The target is a DUF1059 domain-containing protein: MKTMTCEQLGGACDAEFQAETFDEIAQKAQQHGMEMLEIQDPGHLEAMQRIQVLMQDPQAMNNWYEGKQKEFENLPEDS

The starting binder is a 121-residue nanobody (VHH): ELQLVESGGGLVQAGGSLTVSCAASGFTAFLYSDGWSRQAPGKERELVAGISLLGDTDYADTVKGRFTISRDNAKNTLYLQMNSLKPEDTAMYYCAREVFNPRRGRYDTYWGQGTQVTVSG

Modelled complex:
């Protein structure tokens, strides 16, 4: 079990996500981002806009994802 | 696993309105966009409307001003509001979700089973 924050994933706040795999962390972070868009939070809108631009280039998106996955893998286990 | 289920299709008179829905359930992968496509008999499937992760919309020229795509994130449901319907809008309507697959470095598209819309008159 490891913890990453919204900010570590390029977001705009200090919300925490805990999971065994990076794929699960990414899913939780995306759900959080979608919820923040629903309430029109400006910081999360800006962060999601940067991600949407990145999505237009699959290689850049993959490079970003792999980089964050390595960051997750280098984190200490919780507890 | 991502599953998409359409509903709301039916028979409608020309000039009428109809809303079709797409309920998404199961695993939601990283970063996606959604859309509606349609296929009339003997024709190729065509994109009708799309909605981005952030909610930006786009439409085929043949439906602009008549169709509206929307998404309710709380219900995980995609909608297509169709107004001023014409007989040429008769088709099977499919929802789709395009998801980034980090293992393959590319996007994978998931489709529903389709819902029939028939416009008479």
């Amino acid at each position: 079990m490891k913890t990453m924050t919204c900010e570590q994933l390029g977001g705009a706040c200090d919300a925490e996500f805990q999971a065994e795999t990076f794929d699960e962390i990414a899913q939780k972070a995306q759900q959080h981002g979608m919820e923040m868009l629903e309430i029109q939070d400006p910081g999360h809108l800006e962060a999601m806009q940067r991600i949407q631009v990145l999505m237009q280039d699959p290689q850049a998106m993959n490079n970003w994802y792999e980089g964050k996955q390595k960051e997750f893998e280098n984190l200490p286990e919780d507890s | 696993e991502l599953q998409l289920v359409e509903s709301g299709g039916g028979l409608v008179q020309a000039g009428g309105s109809l809303t079709v829905s797409c309920a998404a359930s199961g695993f939601t992968a990283f970063l996606y966009s959604d859309g509606w496509s349609r296929q009339a008999p003997g024709k190729e499937r065509e994109l009708v409307a799309g909605i981005s992760l952030l909610g930006d919309t786009d439409y085929a020229d043949t439906v602009k001003g008549r169709f509206t795509i929307s998404r309710d994130n709380a219900k995980n449901t995609l909608y297509l509001q169709m107004n001023s319907l014409k007989p040429e809008d008769t088709a099977m309507y499919y929802c789709a979700r395009e998801v980034f697959n980090p293992r393959r470095g590319r996007y994978d598209t998931y489709w529903g089973q389709g819902t029939q819309v028939t416009v008479s008159g």

The site lies on the target's helices. It mixes hydrophobic side chains, including Met34, Met48, Met55, Met61 and Tyr65, with polar ones such as Gln30 and Gln52 and the acidic Asp23 and Glu38. Numbering runs sequentially along each chain, with no antibody scheme applied.

All structures and outcomes here are computed predictions, plausible but untested by experiment. Each variant is built on and compared with the reference, meaning the best design so far. Initially that is the starting nanobody, which cannot be placed reliably on the target.

## Variant 1: L53T

Leu53 in the binder's CDR2, which has no assignable contacts, becomes a smaller, more polar threonine. L53T is expected to weaken the complex, so it is dropped. The variant has no dependable pose either, leaving the loss unexplained.

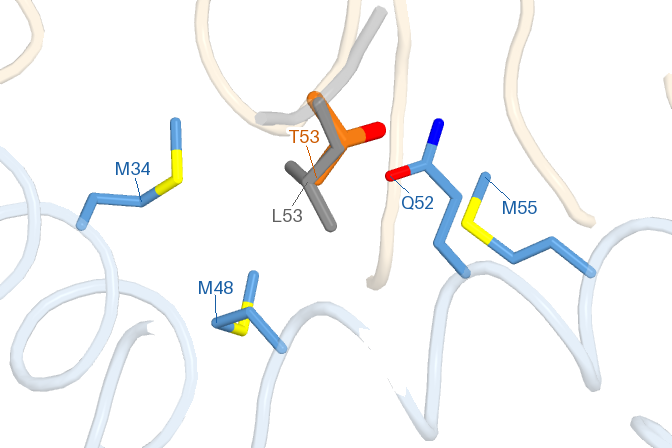
L53T near target Met34, Met48, Gln52 and Met55, with the old side chain gray, the new one orange and target residues blue. Each close-up shows one of several predicted models, with close polar atoms joined by dashes; only those that persist from model to model count as bonds in the text.

## Variant 2: R103I+Y107F

These CDR3 replacements remove the charge of Arg103 and the hydroxyl of Tyr107, neither of which has known partners. Against the reference, the computed outcome is negative for binding. With the nanobody still unplaced, neither replacement can be singled out.

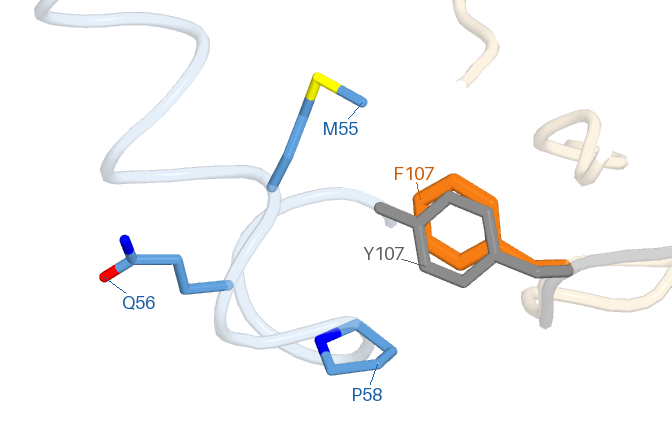
Y107F beside target Met55, Gln56 and Pro58.

## Variant 3: L31S+P102V

Leu31 in CDR1 becomes serine and Pro102 in CDR3 becomes valine, again without contacts to go on. The pair is expected to leave binding about as it is. No clear binding mode emerges, and the starting design remains the reference.

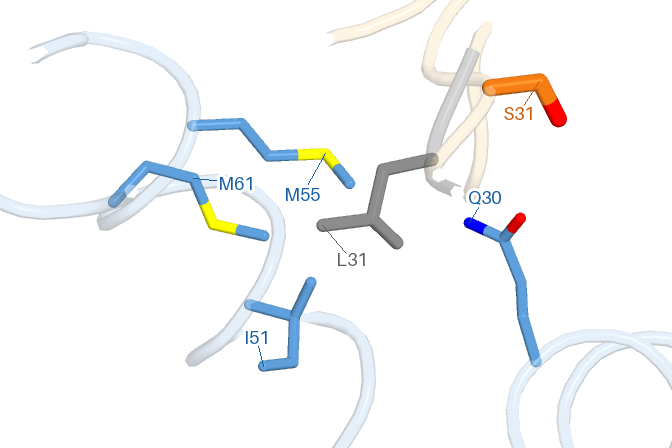
L31S with target Gln30, Ile51, Met55 and Met61.

## Variant 4: L54F

Leu54 in CDR2, its partners undefined, gives way to an aromatic ring. L54F is expected to leave the strength of the complex essentially unchanged and is not kept. Phe54 does settle against target Leu37, Met48 and Gln52, a reminder that plausible contacts need not mean a better design.

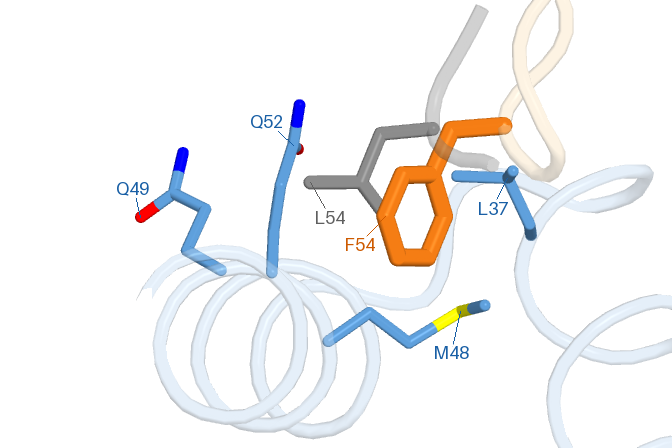
L54F among target Leu37, Met48, Gln49 and Gln52.

## Variant 5: Y32L+F100W

Tyr32 in CDR1 shrinks to leucine while Phe100 in CDR3 grows to tryptophan; neither has established contacts. The computed effect on binding is positive, and this variant becomes the reference.

The nanobody now has a defined pose, with Leu32 on target Met55 and Trp100 across target Pro58, Met61 and Asn62. The broad indole plausibly covers that patch better than a phenyl ring, while leucine suits a flexible, nonpolar methionine. This variant cannot separate their contributions.

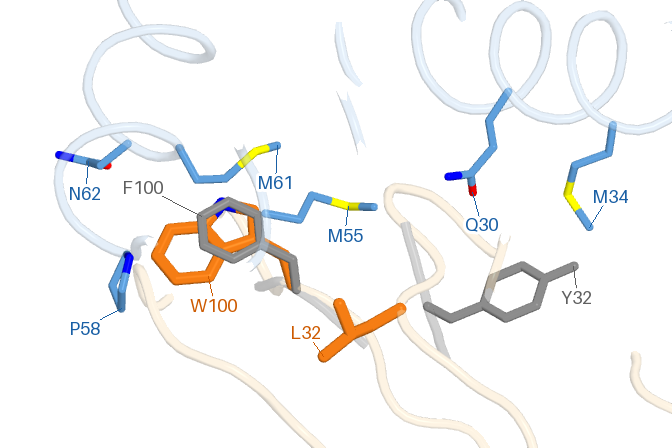
Y32L+F100W with target Met55, Pro58, Met61 and Asn62.

## Variant 6: S52G+L53T

In CDR2, Ser52 only grazes target Gln52, while Leu53 rests on target Met34 and Met48. S52G+L53T is expected to improve binding, and both replacements are carried forward.

Gly52 makes no lasting contact, but Thr53 stays on Met34 and hydrogen-bonds to Gln52. CDR1 shifts too: binder Ala29 gains a backbone hydrogen bond with target Gln27. Binder Phe30 leaves target Trp64 and Tyr65 and trades its backbone bond to target Gln30 for packing on Gln30 and Ile51.

L53T alone was unfavorable in the starting design, so context seems to matter. Glycine may let the loop orient the threonine hydroxyl, or threonine may need the pose established in variant 5.

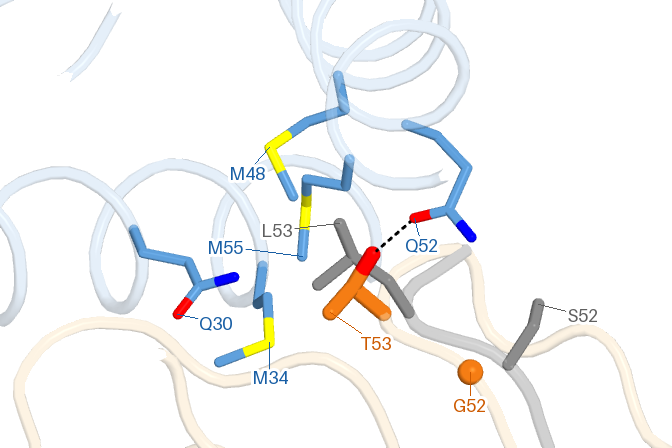
S52G+L53T near target Met34, Met48 and Gln52.

## Variant 7: F30Q+W100I

Binder Phe30 nestles among target Ala26, Gln30, Ile51, Met55 and Met61, and binder Trp100 covers target Pro58, Met61, Asn62 and Tyr65. F30Q+W100I is expected to weaken the complex severely. The variant has no reliable pose, probably because a polar amide and a smaller branched chain cannot replace the surface those rings bury.

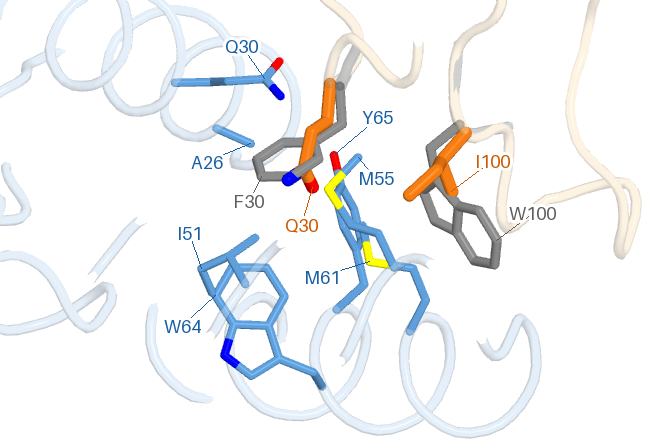
F30Q+W100I laid onto the reference pose, with target Ala26, Ile51, Met55, Met61 and Tyr65.

## Variant 8: L31F

Binder Leu31 touches target Met34, and its backbone hydrogen-bonds to target Gln30. Compared with the reference, L31F computes as positive for binding and is adopted.

Phe31 retains both interactions and also lies against Gln30. The flat ring probably covers more of the helix, apparently enough to outweigh the loss of backbone hydrogen bonds from binder Ala29 to target Gln27 and from binder Asn73 to target Glu38.

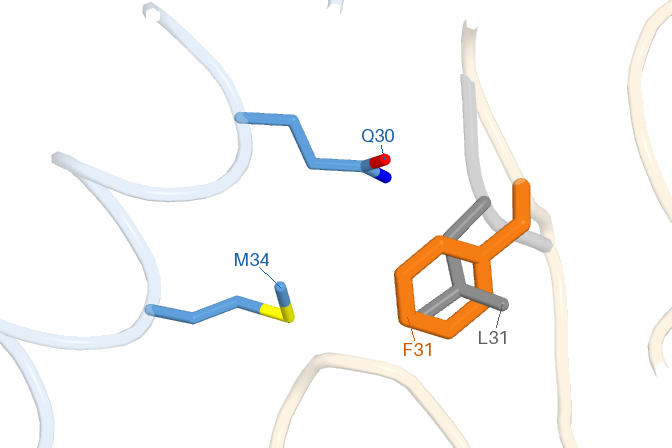
L31F against target Gln30 and Met34.

## Variant 9: F30N+Y107D

Binder Phe30 occupies the largely nonpolar patch around target Met55 and Met61, while binder Tyr107 hydrogen-bonds to the Met55 backbone. F30N+Y107D is expected to weaken binding greatly.

The nanobody can no longer be placed with confidence. Asparagine likely suits that patch poorly, and aspartate is much shorter than tyrosine and normally cannot donate a side-chain hydrogen bond. Either could be responsible.

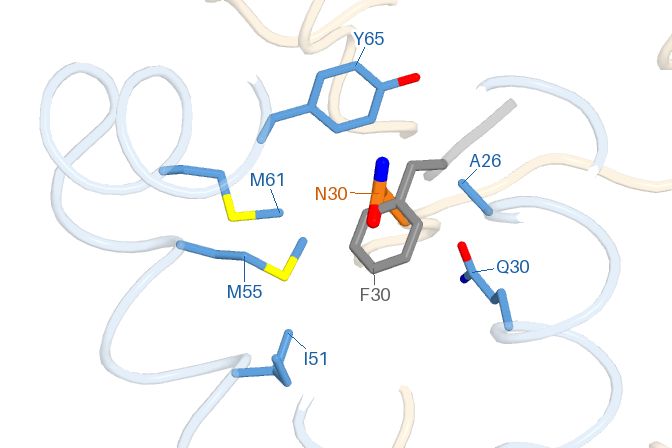
F30N among target Ala26, Gln30, Ile51, Met55, Met61 and Tyr65.

## Variant 10: F31V+L54M

Binder Phe31 lies on target Gln30 and Met34, and binder Leu54 meets target Leu37, Met48, Gln49 and Gln52. F31V+L54M is expected to weaken the complex, so the reference stands.

Val31 keeps the backbone hydrogen bond to Gln30 but loses the packing, and Met54 loses Gln49. Valine is probably too short to reach the helix, consistent with variant 8, though the methionine may contribute.

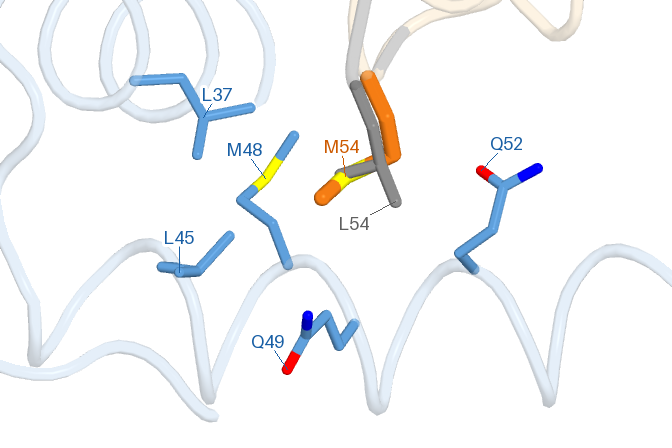
L54M with target Leu37, Met48, Gln49 and Gln52.

## Variant 11: F31K+W100V

Lysine replaces the binder ring on target Gln30 and Met34, and valine replaces the indole spanning target Pro58 to Tyr65. The computed outcome is strongly negative for binding.

Lys31 merely brushes the target, and Val100 touches target Met55, Pro58 and Met61 but misses Asn62 and Tyr65. Binder Phe30 loses much of its earlier packing, and framework Asp72 approaches the like-charged target Glu38. Removing both rings seems to shift the whole interface.

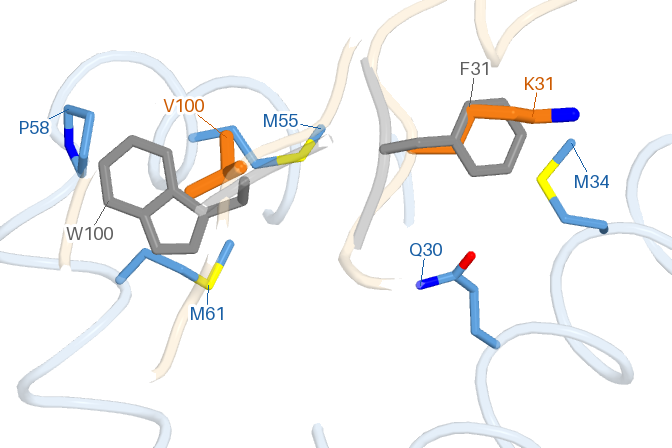
F31K+W100V with the reference binder laid onto the new pose, near target Gln30, Met34, Met55, Pro58 and Met61.

## Variant 12: W100F+Y107W

Both CDR3 positions stay aromatic here. Trp100 covers the patch that includes target Pro58, and Tyr107 bonds to the backbone of target Met55. W100F+Y107W is expected to weaken binding.

Trp107 preserves the hydrogen bond and adds packing on target Met55 and Met61, but Phe100 no longer reaches Pro58. Reduced coverage at position 100 may cost more than the new contacts return, although the bulkier Trp107 could carry its own penalty.

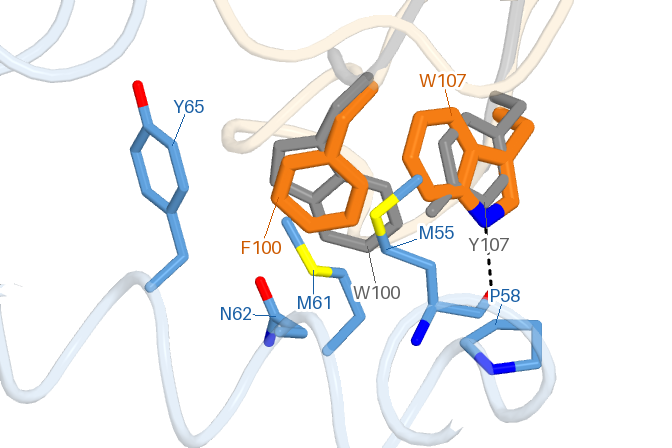
W100F+Y107W with target Met55, Pro58, Met61, Asn62 and Tyr65.

## Variant 13: F27Y

Phe27 in CDR1 leans on target Asp23 and Glu24, and the replacement adds a hydroxyl. F27Y is expected to leave the complex about as stable as before and is not retained. Tyr27 only skims those acidic residues, suggesting that close packing here matters little.

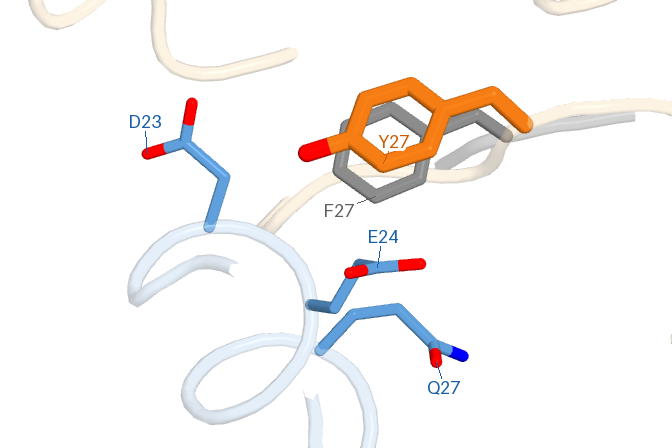
F27Y beside target Asp23, Glu24 and Gln27.

## Variant 14: A29P

Ala29 in CDR1 makes only glancing contact with target Gln27 and Gln30. A29P computes as positive for binding and becomes the reference.

Pro29 itself hardly meets the target, but binder Phe30 gains packing on target Tyr65 and binder Asn73 recovers its backbone hydrogen bond to target Glu38. The benefit is probably indirect: proline restricts the backbone and may hold CDR1 in a shape that fits.

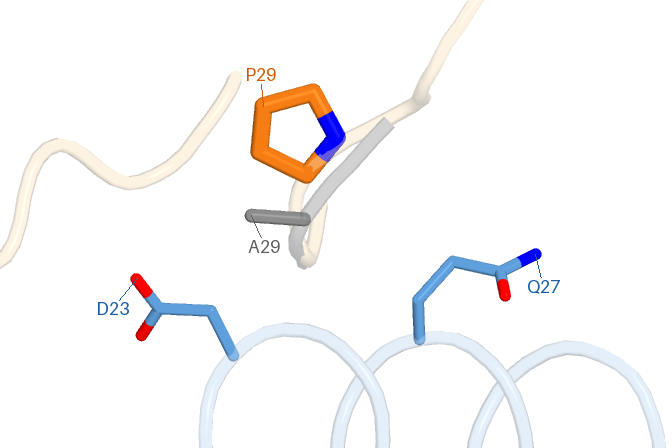
A29P near target Asp23 and Gln27.

## Variant 15: P102D+Y107V

In CDR3, Pro102 sits against target Tyr65 and Tyr107 bonds to the target's backbone at Met55. P102D+Y107V is expected to weaken binding sharply.

Asp102 still touches Tyr65 but brings a negative charge close to target Asp23. Val107 has no stable contact, and binder Thr53 loses its bond to target Gln52. Repulsion and lost hydrogen bonds likely add up.

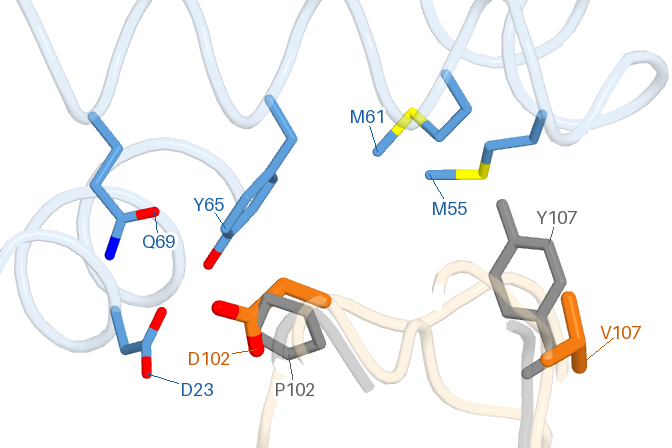
P102D+Y107V with target Asp23, Met55 and Tyr65.

## Variant 16: F31K+T53R

Binder Phe31 and Thr53 both contact target Met34, and they hydrogen-bond to target Gln30 and Gln52, respectively. F31K+T53R is expected to weaken the complex drastically. No trustworthy pose remains, plausibly because long, positively charged side chains are costly to bury around a methionine.

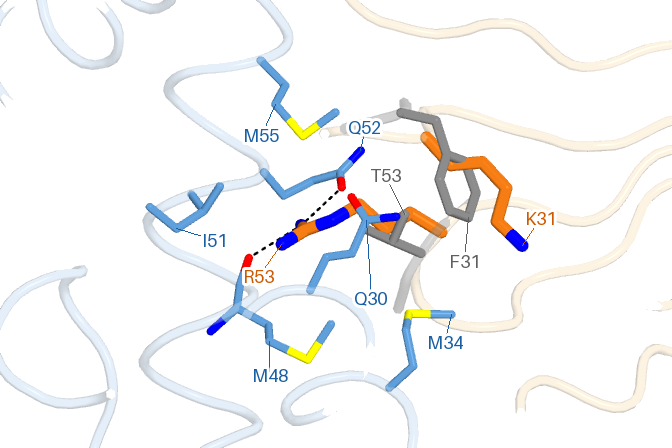
F31K+T53R around target Gln30, Met34, Met48 and Gln52.

## Variant 17: W100Y+R103K

Binder Trp100 spans target Pro58, Met61, Asn62 and Tyr65, while binder Arg103 forms a salt bridge with target Asp23. Against the reference, this conservative pair has a negative computed effect on binding.

Tyr100 hydrogen-bonds to Asn62 but gives up Pro58, Lys103 fails to keep the salt bridge, and binder Phe30 slips off Tyr65. Preserving aromaticity and charge is apparently not enough; the indole's area, arginine's reach or both may matter.

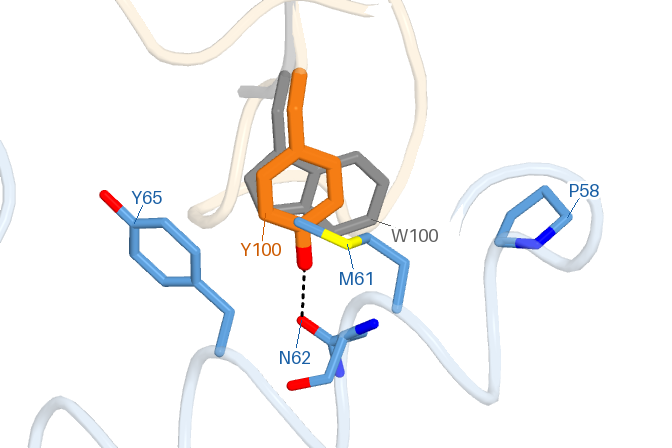
W100Y with target Pro58, Met61, Asn62 and Tyr65.

## The final design

The best design is variant 14, which carries A29P+L31F+Y32L+S52G+L53T+F100W. It is predicted to bind far better than the starting nanobody, with a confidently modelled interface.

Its sequence is: ELQLVESGGGLVQAGGSLTVSCAASGFTPFFLSDGWSRQAPGKERELVAGIGTLGDTDYADTVKGRFTISRDNAKNTLYLQMNSLKPEDTAMYYCAREVWNPRRGRYDTYWGQGTQVTVSG

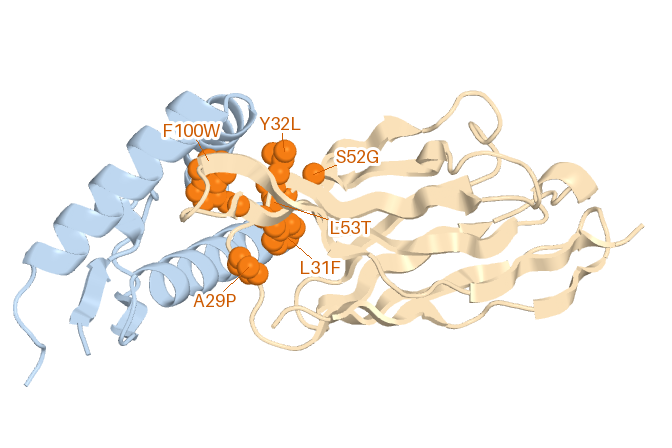
The final complex, with the target pale blue, the binder pale orange and side chains that differ from the start as orange spheres.

## What this target wants

The predictions favor large hydrophobic side chains on the target's methionine-rich face. Binder Phe30 sits against target Met55, Met61 and Tyr65, binder Phe31 covers target Gln30 and Met34, and binder Trp100 reaches from target Pro58 to Tyr65. Leucines at binder positions 32 and 54 extend the packing to target Met55 and Met48. Proline at 29, and perhaps glycine at 52, seem to help through loop shape. Of the retained replacements, only L31F and A29P show a predicted benefit on their own.

Around that core, the modelled interface favors polar groups with suitable reach: binder Thr53 to target Gln52, Tyr107 to the target Met55 backbone, Arg103 to target Asp23, and framework Asn73 to target Gln31 and Glu38.

The predictions argue against polar residues at binder position 30, short or charged ones at 31, arginine at 53, smaller side chains than tryptophan at 100, an acid at 102 and short side chains at 107. These warnings come from paired replacements, so each is less certain individually than the overall preference for aromatic packing bordered by well-placed polar contacts.